# Tuning a minibinder against a bacterial DUF5683 protein

A glutamine flanked by phenylalanines stands out on the helical binding site of this target, a bacterial DUF5683 domain-containing protein. Its partner is a 63-residue minibinder that faces the site with two helices. All structures and binding outcomes here are computed, not measured.

Target sequence: MSGISIDPELDRIRELESTHKSLWKPIVSMVVSGAVSAYYKLQANEAYDQYRRSLDQSSIQYYYDQTKKYDTYSTISFVIFQGSFGWMIYKLIR

Starting binder: MRRIDILIRAFVANLVVLRIITGGDVDRETEATLLITAVAVPIAVVFAVLEEEEEEERRRRRR

The two are predicted to dock like this:
């Protein structure tokens, strides 16, 4: 009879735990964007190594363009990482 | 308070790293090292802070 109303108290306990879980979204964003940034930076360095090893002009230009593209992607990802980190800090202060 | 101080210091250090990377005056290997460090350190600090909070809650309950 009154057992149905007990669910609201369990929901309160879960809401308190989910408050800690609300920090999970910035944390996941940080980990993902950071990993993506590191991956693209490593790919850019590999492309740069191929650029330095290339002997013909078509390959030189191709790998140089790839290096610039991956550097750009890495930087964009790092900016997203930094914003997620700041967002997480803001939520901790708030 | 100490937790927040560490996080703020990591954030400021990462802003410096971002400035260095976008400035483009460092070797590519140095850029990669700085970027990987700037990603890994804040992640590690965040997880350490979260683990500390969970332990404090567990200790209060177990009393």
């Amino acid at each position: 009879m009154s057992g149905i109303s007990i669910d609201p108290e369990l929901d309160r306990i879960r809401e308190l735990e989910s408050t800690h879980k609300s920090l999970w979204k910035p944390i996941v964003s940080m980990v993902v964007s950071g990993a993506v940034s590191a991956y693209y930076k490593l790919q850019a360095n590999e492309a740069y190594d191929q650029y330095r090893r290339s002997l013909d002009q078509s390959s030189i230009q191709y790998y140089y363009d790839q290096t610039k593209k991956y550097d750009t992607y890495s930087t964009i990802s790092f900016v997203i990482f930094q914003g997620s980190f700041g967002w997480m800090i803001y939520k901790l202060i708030r | 308070m100490r937790r927040i101080d560490i996080l703020i210091r990591a954030f400021v250090a990462n802003l410096v790293v971002l400035r260095i990377i976008t400035g483009g005056d460092v070797d590519r290997e140095t850029e990669a090292t700085l970027l990987i460090t700037a990603v890994a350190v804040p992640i590690a600090v965040v997880f350490a802070v979260l683990e500390e909070e969970e332990e404090e809650e567990r200790r209060r309950r177990r009393r």

Each step mutates the binder and compares it with the baseline, the best design so far.

## Step 1

Q: What does A10Q/P42T, one mutation in each helix, do to the starting design?

A: Predicted affinity increases, and the pair enters the baseline. Binder position 10 still lies against target F85, and position 42 against F81 and F85. Binder I36 gains target L42, while binder I43 loses F81. Removing a proline may let helix 2 settle more regularly, though neither mutation is tested alone.

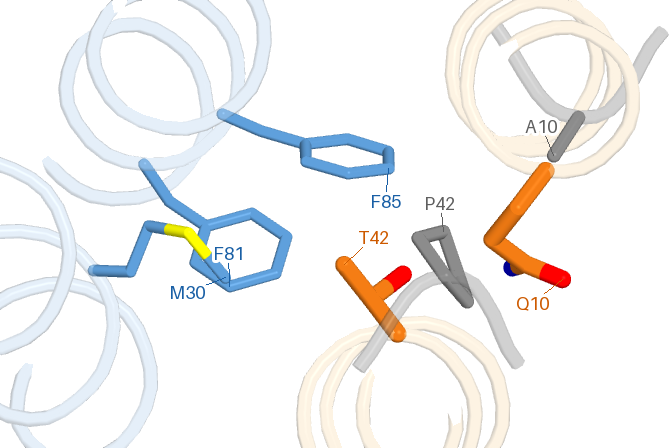
A10Q and P42T beside target M30, F81 and F85, with old side chains gray, new ones orange and target residues blue. Each close-up shows one of several predicted models, with close polar atoms joined by dashes; the description keeps to bonds found in a majority of the models.

## Step 2

Q: How does L7A/L35Q, replacing a leucine in each helix, fare?

A: It is predicted to strengthen binding greatly and becomes the baseline. The smaller A7 keeps target F85 and I89 but gives up M88. Where leucine made only nonpolar contacts, Q35 hydrogen-bonds to target S37 and S74 while still lying against K41 and F78. Satisfying those serine hydroxyls plausibly helps, but the credit belongs to the pair.

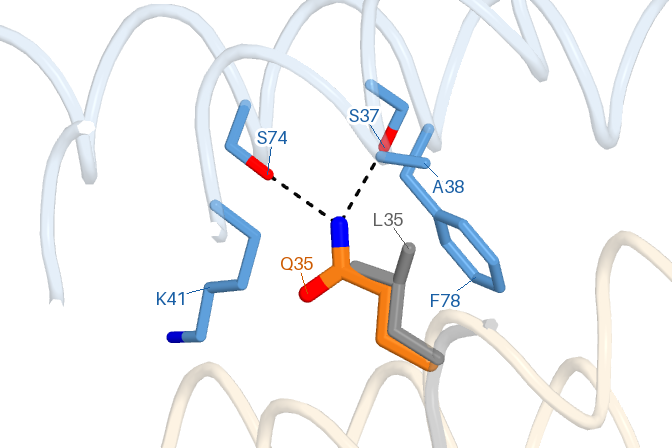
L35Q among target S37, A38, K41, S74 and F78.

## Step 3

Q: What happens with R28H, early in helix 2?

A: Predicted affinity decreases, so arginine stays. Binder R28 forms a salt bridge with target D71, hydrogen-bonds to N45 and rests on Y48. Histidine keeps these partners, adds A44 and avoids the like charge of target K41, but offers D71 a hydrogen bond in place of the salt bridge. The charge pairing seems to be worth more.

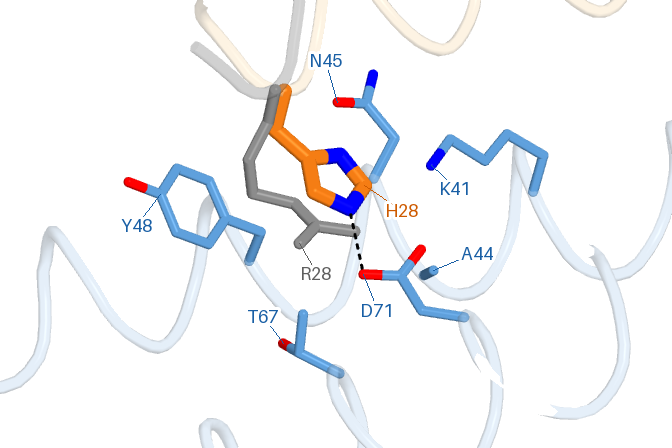
R28H with target K41, N45, Y48 and D71.

## Step 4

Q: What follows from A7L/Q10A, which restores two starting residues in helix 1?

A: The calculation strongly disfavors it, and the baseline stands. Binder L7 regains target M88 and A10 still meets F85, while binder E53 loses target L92. These contacts hardly explain so large a drop, but it suggests that A7, Q10 or both contribute to the earlier gains.

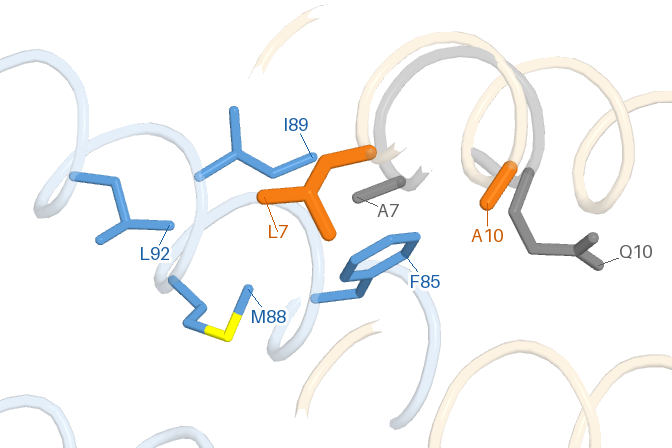
A7L and Q10A near target F85, M88, I89 and L92.

## Step 5

Q: How does R28I/L50Y, toward opposite ends of helix 2, compare?

A: It is predicted to diminish binding sharply and is dropped. Binder I28 touches target A44, N45 and Y48 but forms neither the D71 salt bridge nor the N45 hydrogen bond. Y50 meets target I27, as leucine does. The lost polar bonds are a likely cause, although the bulkier tyrosine may share the blame.

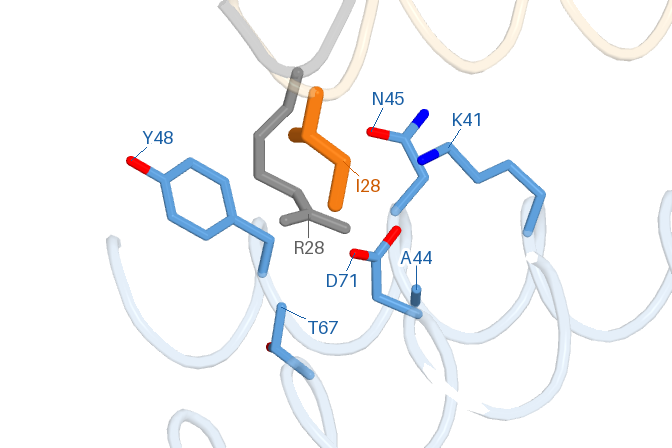
R28I beside target A44, N45, Y48 and D71.

## Step 6

Q: What is the effect of V39I/E57L in helix 2?

A: Predicted affinity is about the same, and the baseline is kept. Binder I39 has valine's partners, target G34, F78 and F81. Position 57 trades a faint touch on target T19 for contact with L16. Elsewhere, binder I43 gains F81 while binder A38 loses F78 and E53 loses L92, so the shifts may cancel.

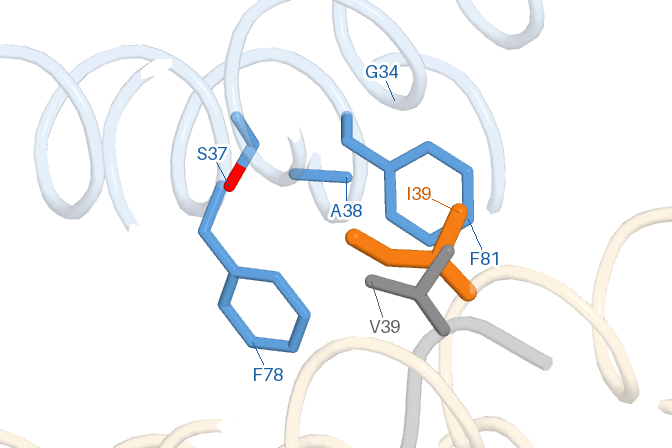
V39I facing target G34, F78 and F81.

## Step 7

Q: What does the calculation make of A7E/V49A, one mutation per helix?

A: The pair is disfavored and set aside. Binder E7 keeps target I89 but loses F85, and A49, like valine, only grazes target L92. A carboxylate probably suits the nonpolar patch around position 7 poorly, though its effect cannot be separated from that of trimming position 49.

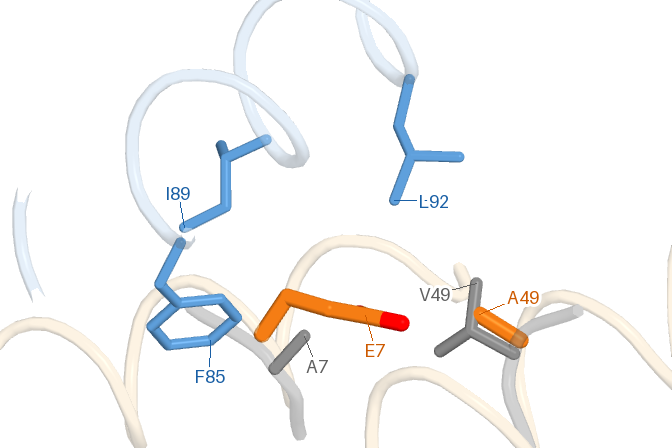
A7E and V49A near target F85, I89 and L92.

## Step 8

Q: Where does A32V/V49N, both in helix 2, leave the design?

A: Predicted affinity decreases steeply, and neither mutation is kept. Binder V32 presses against target K41 and N45, which alanine only brushes, and binder R28 loses its hydrogen bond to N45. N49 remains marginal to target L92. Valine may crowd the polar cluster, and asparagine, a poor helix former, may add to the cost.

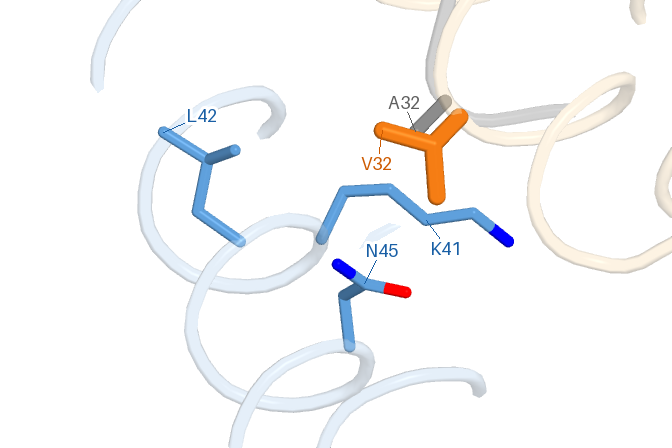
A32V next to target K41, L42 and N45.

## Step 9

Q: What comes of R60A, near the binder's C-terminus?

A: The calculation shows essentially no change, and R60 stays. Neither arginine nor alanine holds a lasting contact with the target, so this position appears to lie outside the working interface.

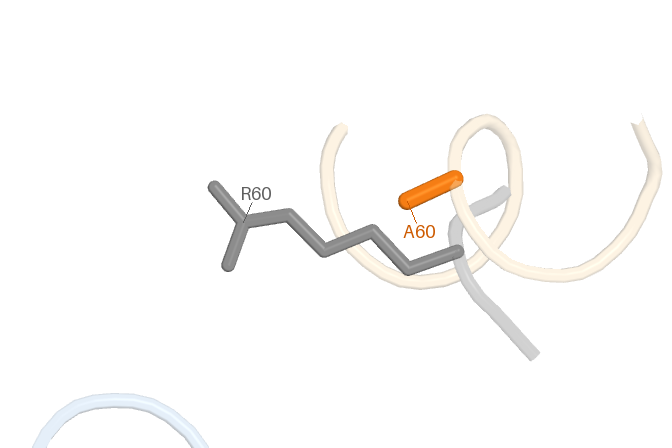
R60A, with no target residue near enough to draw.

## Step 10

Q: How does I8L/R28L, changing both helices, turn out?

A: It is predicted to weaken binding, so the baseline holds. Binder L8 makes fuller contact with target I89 than isoleucine does, but binder A7 loses that residue. L28 lies against target A44, N45 and Y48 without arginine's bonds to N45 and D71. As in step 5, nonpolar contact seems a poor substitute.

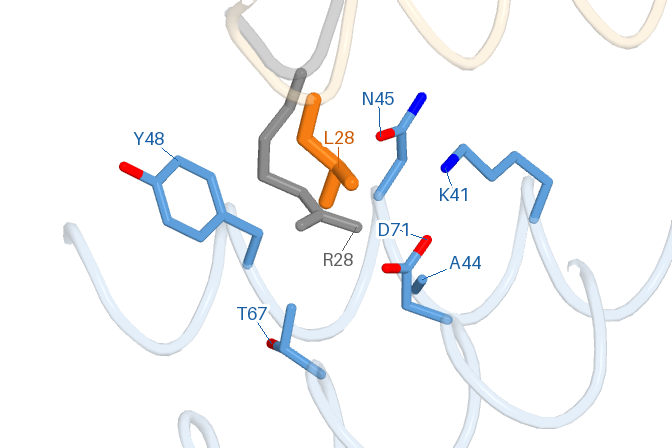
L28 in place of R28, near target A44, N45, Y48 and D71.

## Step 11

Q: What results from R28P/E53L in helix 2?

A: Predicted affinity stays roughly level, and the pair is not adopted. Binder P28 keeps target Y48 and hydrogen-bonds to N45 through its backbone, but the D71 salt bridge is gone. L53 meets target L92, as glutamate does. Both mutations could be neutral, or they could offset each other.

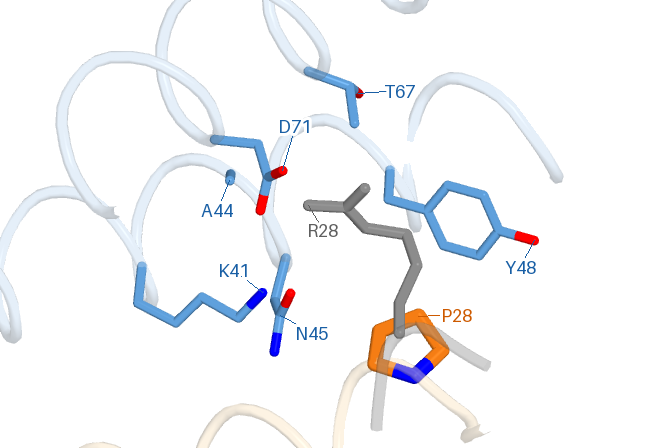
R28P with target N45, Y48 and D71.

## Step 12

Q: What happens when I43V/V49I shortens one helix 2 side chain and lengthens another?

A: The calculation disfavors the exchange, which is discarded. Binder I49 reaches target L92 more firmly than valine, while V43 loses isoleucine's light touches on target M30, V31 and F81. Those may matter more than they appear to, or position 49 may prefer valine; the contacts do not settle it.

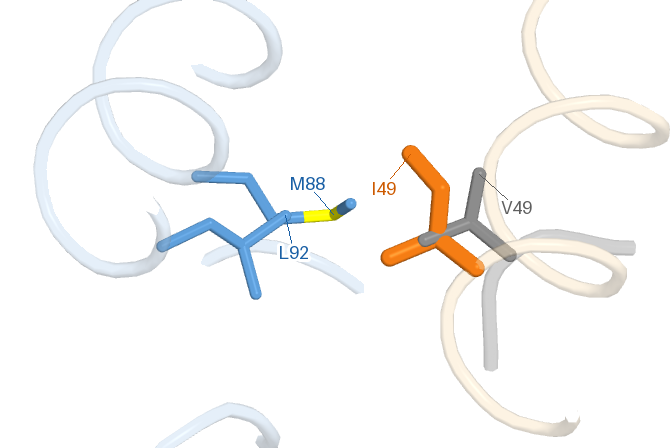
V49I beside target M88 and L92.

## Step 13

Q: What does E53L do by itself?

A: It is predicted to boost binding and joins the baseline. Binder position 53 still contacts target L92, now leucine against leucine, and binder V46 gains target I27. A nonpolar side chain likely suits this neighbor better than a charged one. The result also implies that R28P cancels this benefit in step 11.

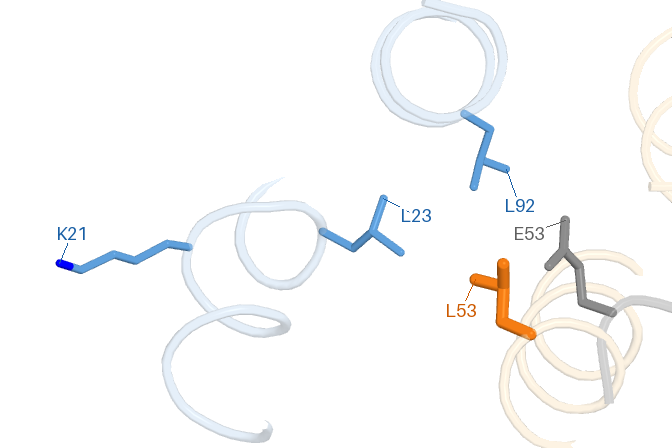
E53L near target K21, L23 and L92.

## Step 14

Q: How does F11Y/E31L, with a mutation in each helix, compare?

A: Predicted affinity hardly moves, so the baseline is unchanged. Binder Y11 keeps phenylalanine's backbone hydrogen bond to target Q82 and its contacts with Q82, F85, G86 and I89. L31 gives up the salt bridge to target K41, while binder I21 gains target T75 and F78, perhaps compensating.

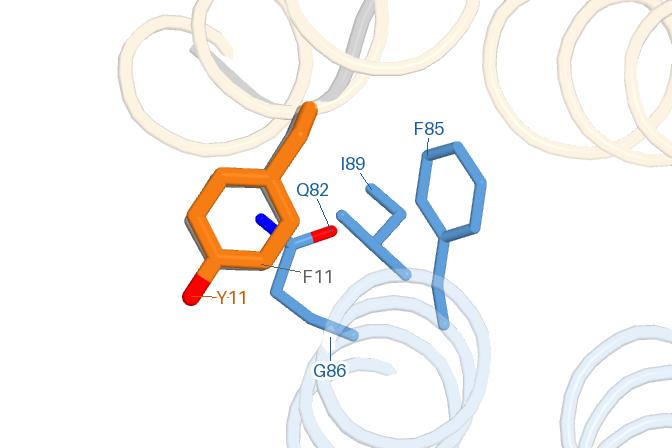
F11Y among target Q82, F85, G86 and I89.

## Step 15

Q: What is the outcome of R28H now that the binder carries L53?

A: It is again predicted to weaken binding, and R28 remains. Histidine hydrogen-bonds to target N45 and D71 but forms no salt bridge, and binder E31 now sits near the like-charged D71. The repeat supports the inference that this spot prefers a long, positive side chain.

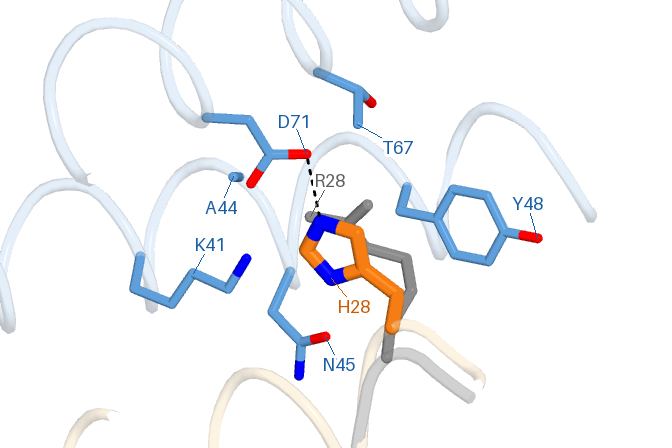
R28H facing target A44, N45, Y48 and D71.

## Step 16

Q: What does Q35Y/I36V, at adjacent helix 2 positions, bring?

A: A large decrease in predicted affinity rules the pair out. Binder Y35 touches target S37, K41, S74 and F78 but lacks glutamine's hydrogen bonds to the serines. The shorter V36 loses target A38 and L42. Either loss could be responsible, though the first fits the picture from step 2.

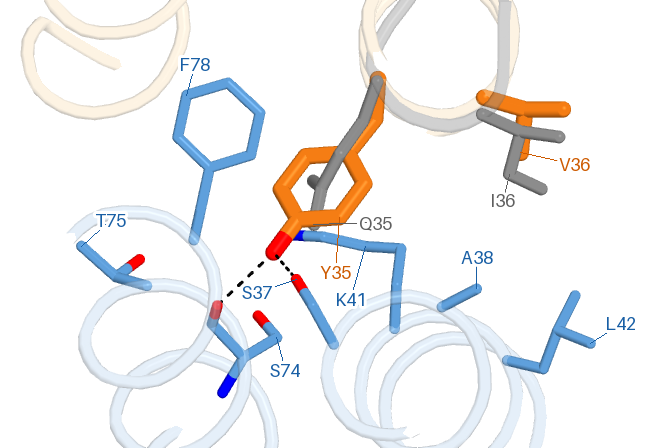
Q35Y and I36V with target S37, A38, L42, S74 and F78.

## Step 17

Q: How does V39I/L53I, placing two isoleucines in helix 2, fare?

A: The calculation has no clear preference, and the baseline stays. Binder I39 again keeps target G34, F78 and F81. I53 only skims target L23 and L92, whereas leucine rests against L92. This suggests that nonpolar character matters more than a close fit at position 53.

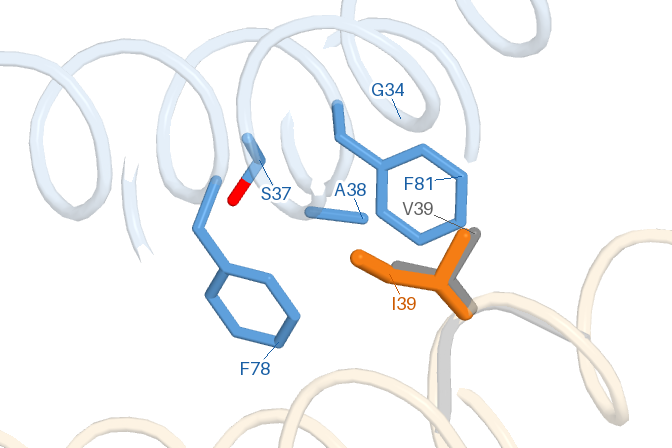
V39I against target G34, F78 and F81.

## Step 18

Q: What is the effect of E31L/L50I in helix 2?

A: Predicted binding is much the same, and neither mutation is carried forward. Binder I50 retains leucine's contact with target I27. As in step 14, L31 loses the target K41 salt bridge while binder I21 picks up target T75 and F78, so that bridge seems replaceable.

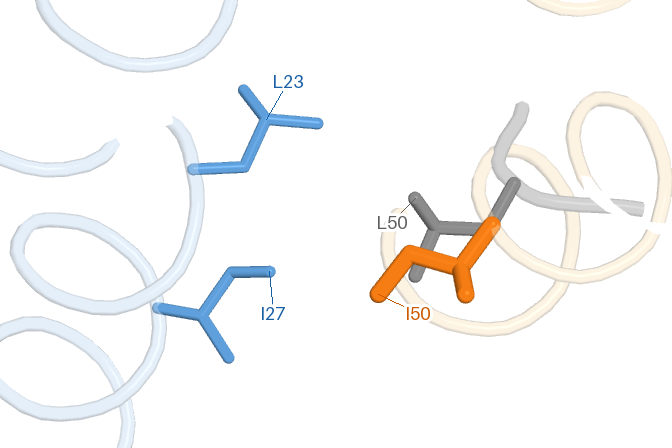
L50I beside target L23 and I27.

## Step 19

Q: What does R60A do on the current baseline?

A: Predicted affinity is effectively unchanged, and arginine is retained. Binder R60 has no persistent partner, and alanine comes only fleetingly near target I13 and L16, apparently too little to matter.

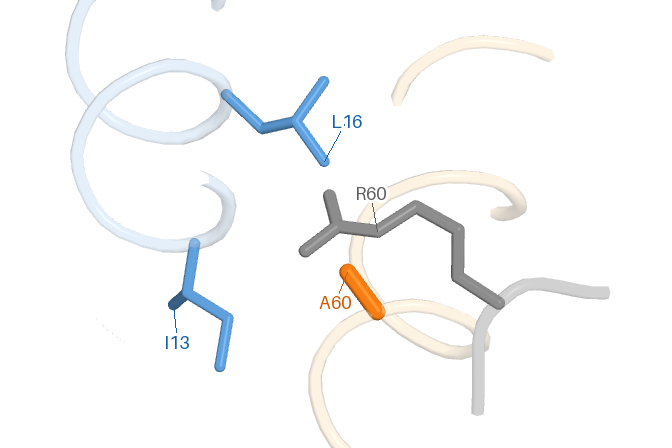
R60A near target I13 and L16.

## The resulting design

The best design is the baseline from step 13, carrying L7A/A10Q/L35Q/P42T/E53L. It is predicted to bind far more strongly than the start, and its modelled interface is a confident one.

Final binder: MRRIDIAIRQFVANLVVLRIITGGDVDRETEATLQITAVAVTIAVVFAVLEELEEEERRRRRR

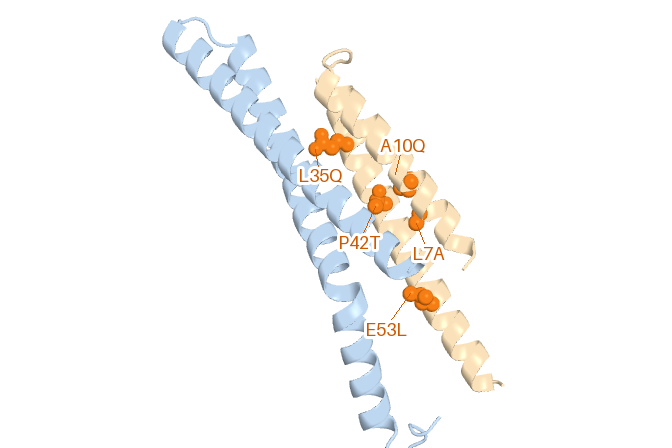
The final complex, with the target pale blue, the binder pale orange and side chains that differ from the start as orange spheres.

## What this target wants

The predictions favor a nonpolar core with well-placed polar partners. In helix 1, an aromatic residue at binder position 11 covers target Q82, F85, G86 and I89, N14 hydrogen-bonds to Q82, and L18 meets F78 and V79. A small A7 and Q10, favored in combinations, lie against target F85.

In helix 2, the calculation prefers arginine at 28 for target D71 and N45, and a nonpolar residue at 53 near target L92. Paired mutations point to glutamine at 35 for target S37 and S74, isoleucine at 36 for target A38 and L42, and threonine over proline at 42. Valine or isoleucine at 39 and leucine or isoleucine at 50 appear acceptable, while positions 31 and 60 look flexible.

Above all, the predictions advise against replacing R28. With less certainty, because they are tested only in pairs, they also disfavor leucine or glutamate at 7, valine at 32, tyrosine at 35 or 50, shortening I36 or I43, and swapping V49 for alanine, asparagine or isoleucine.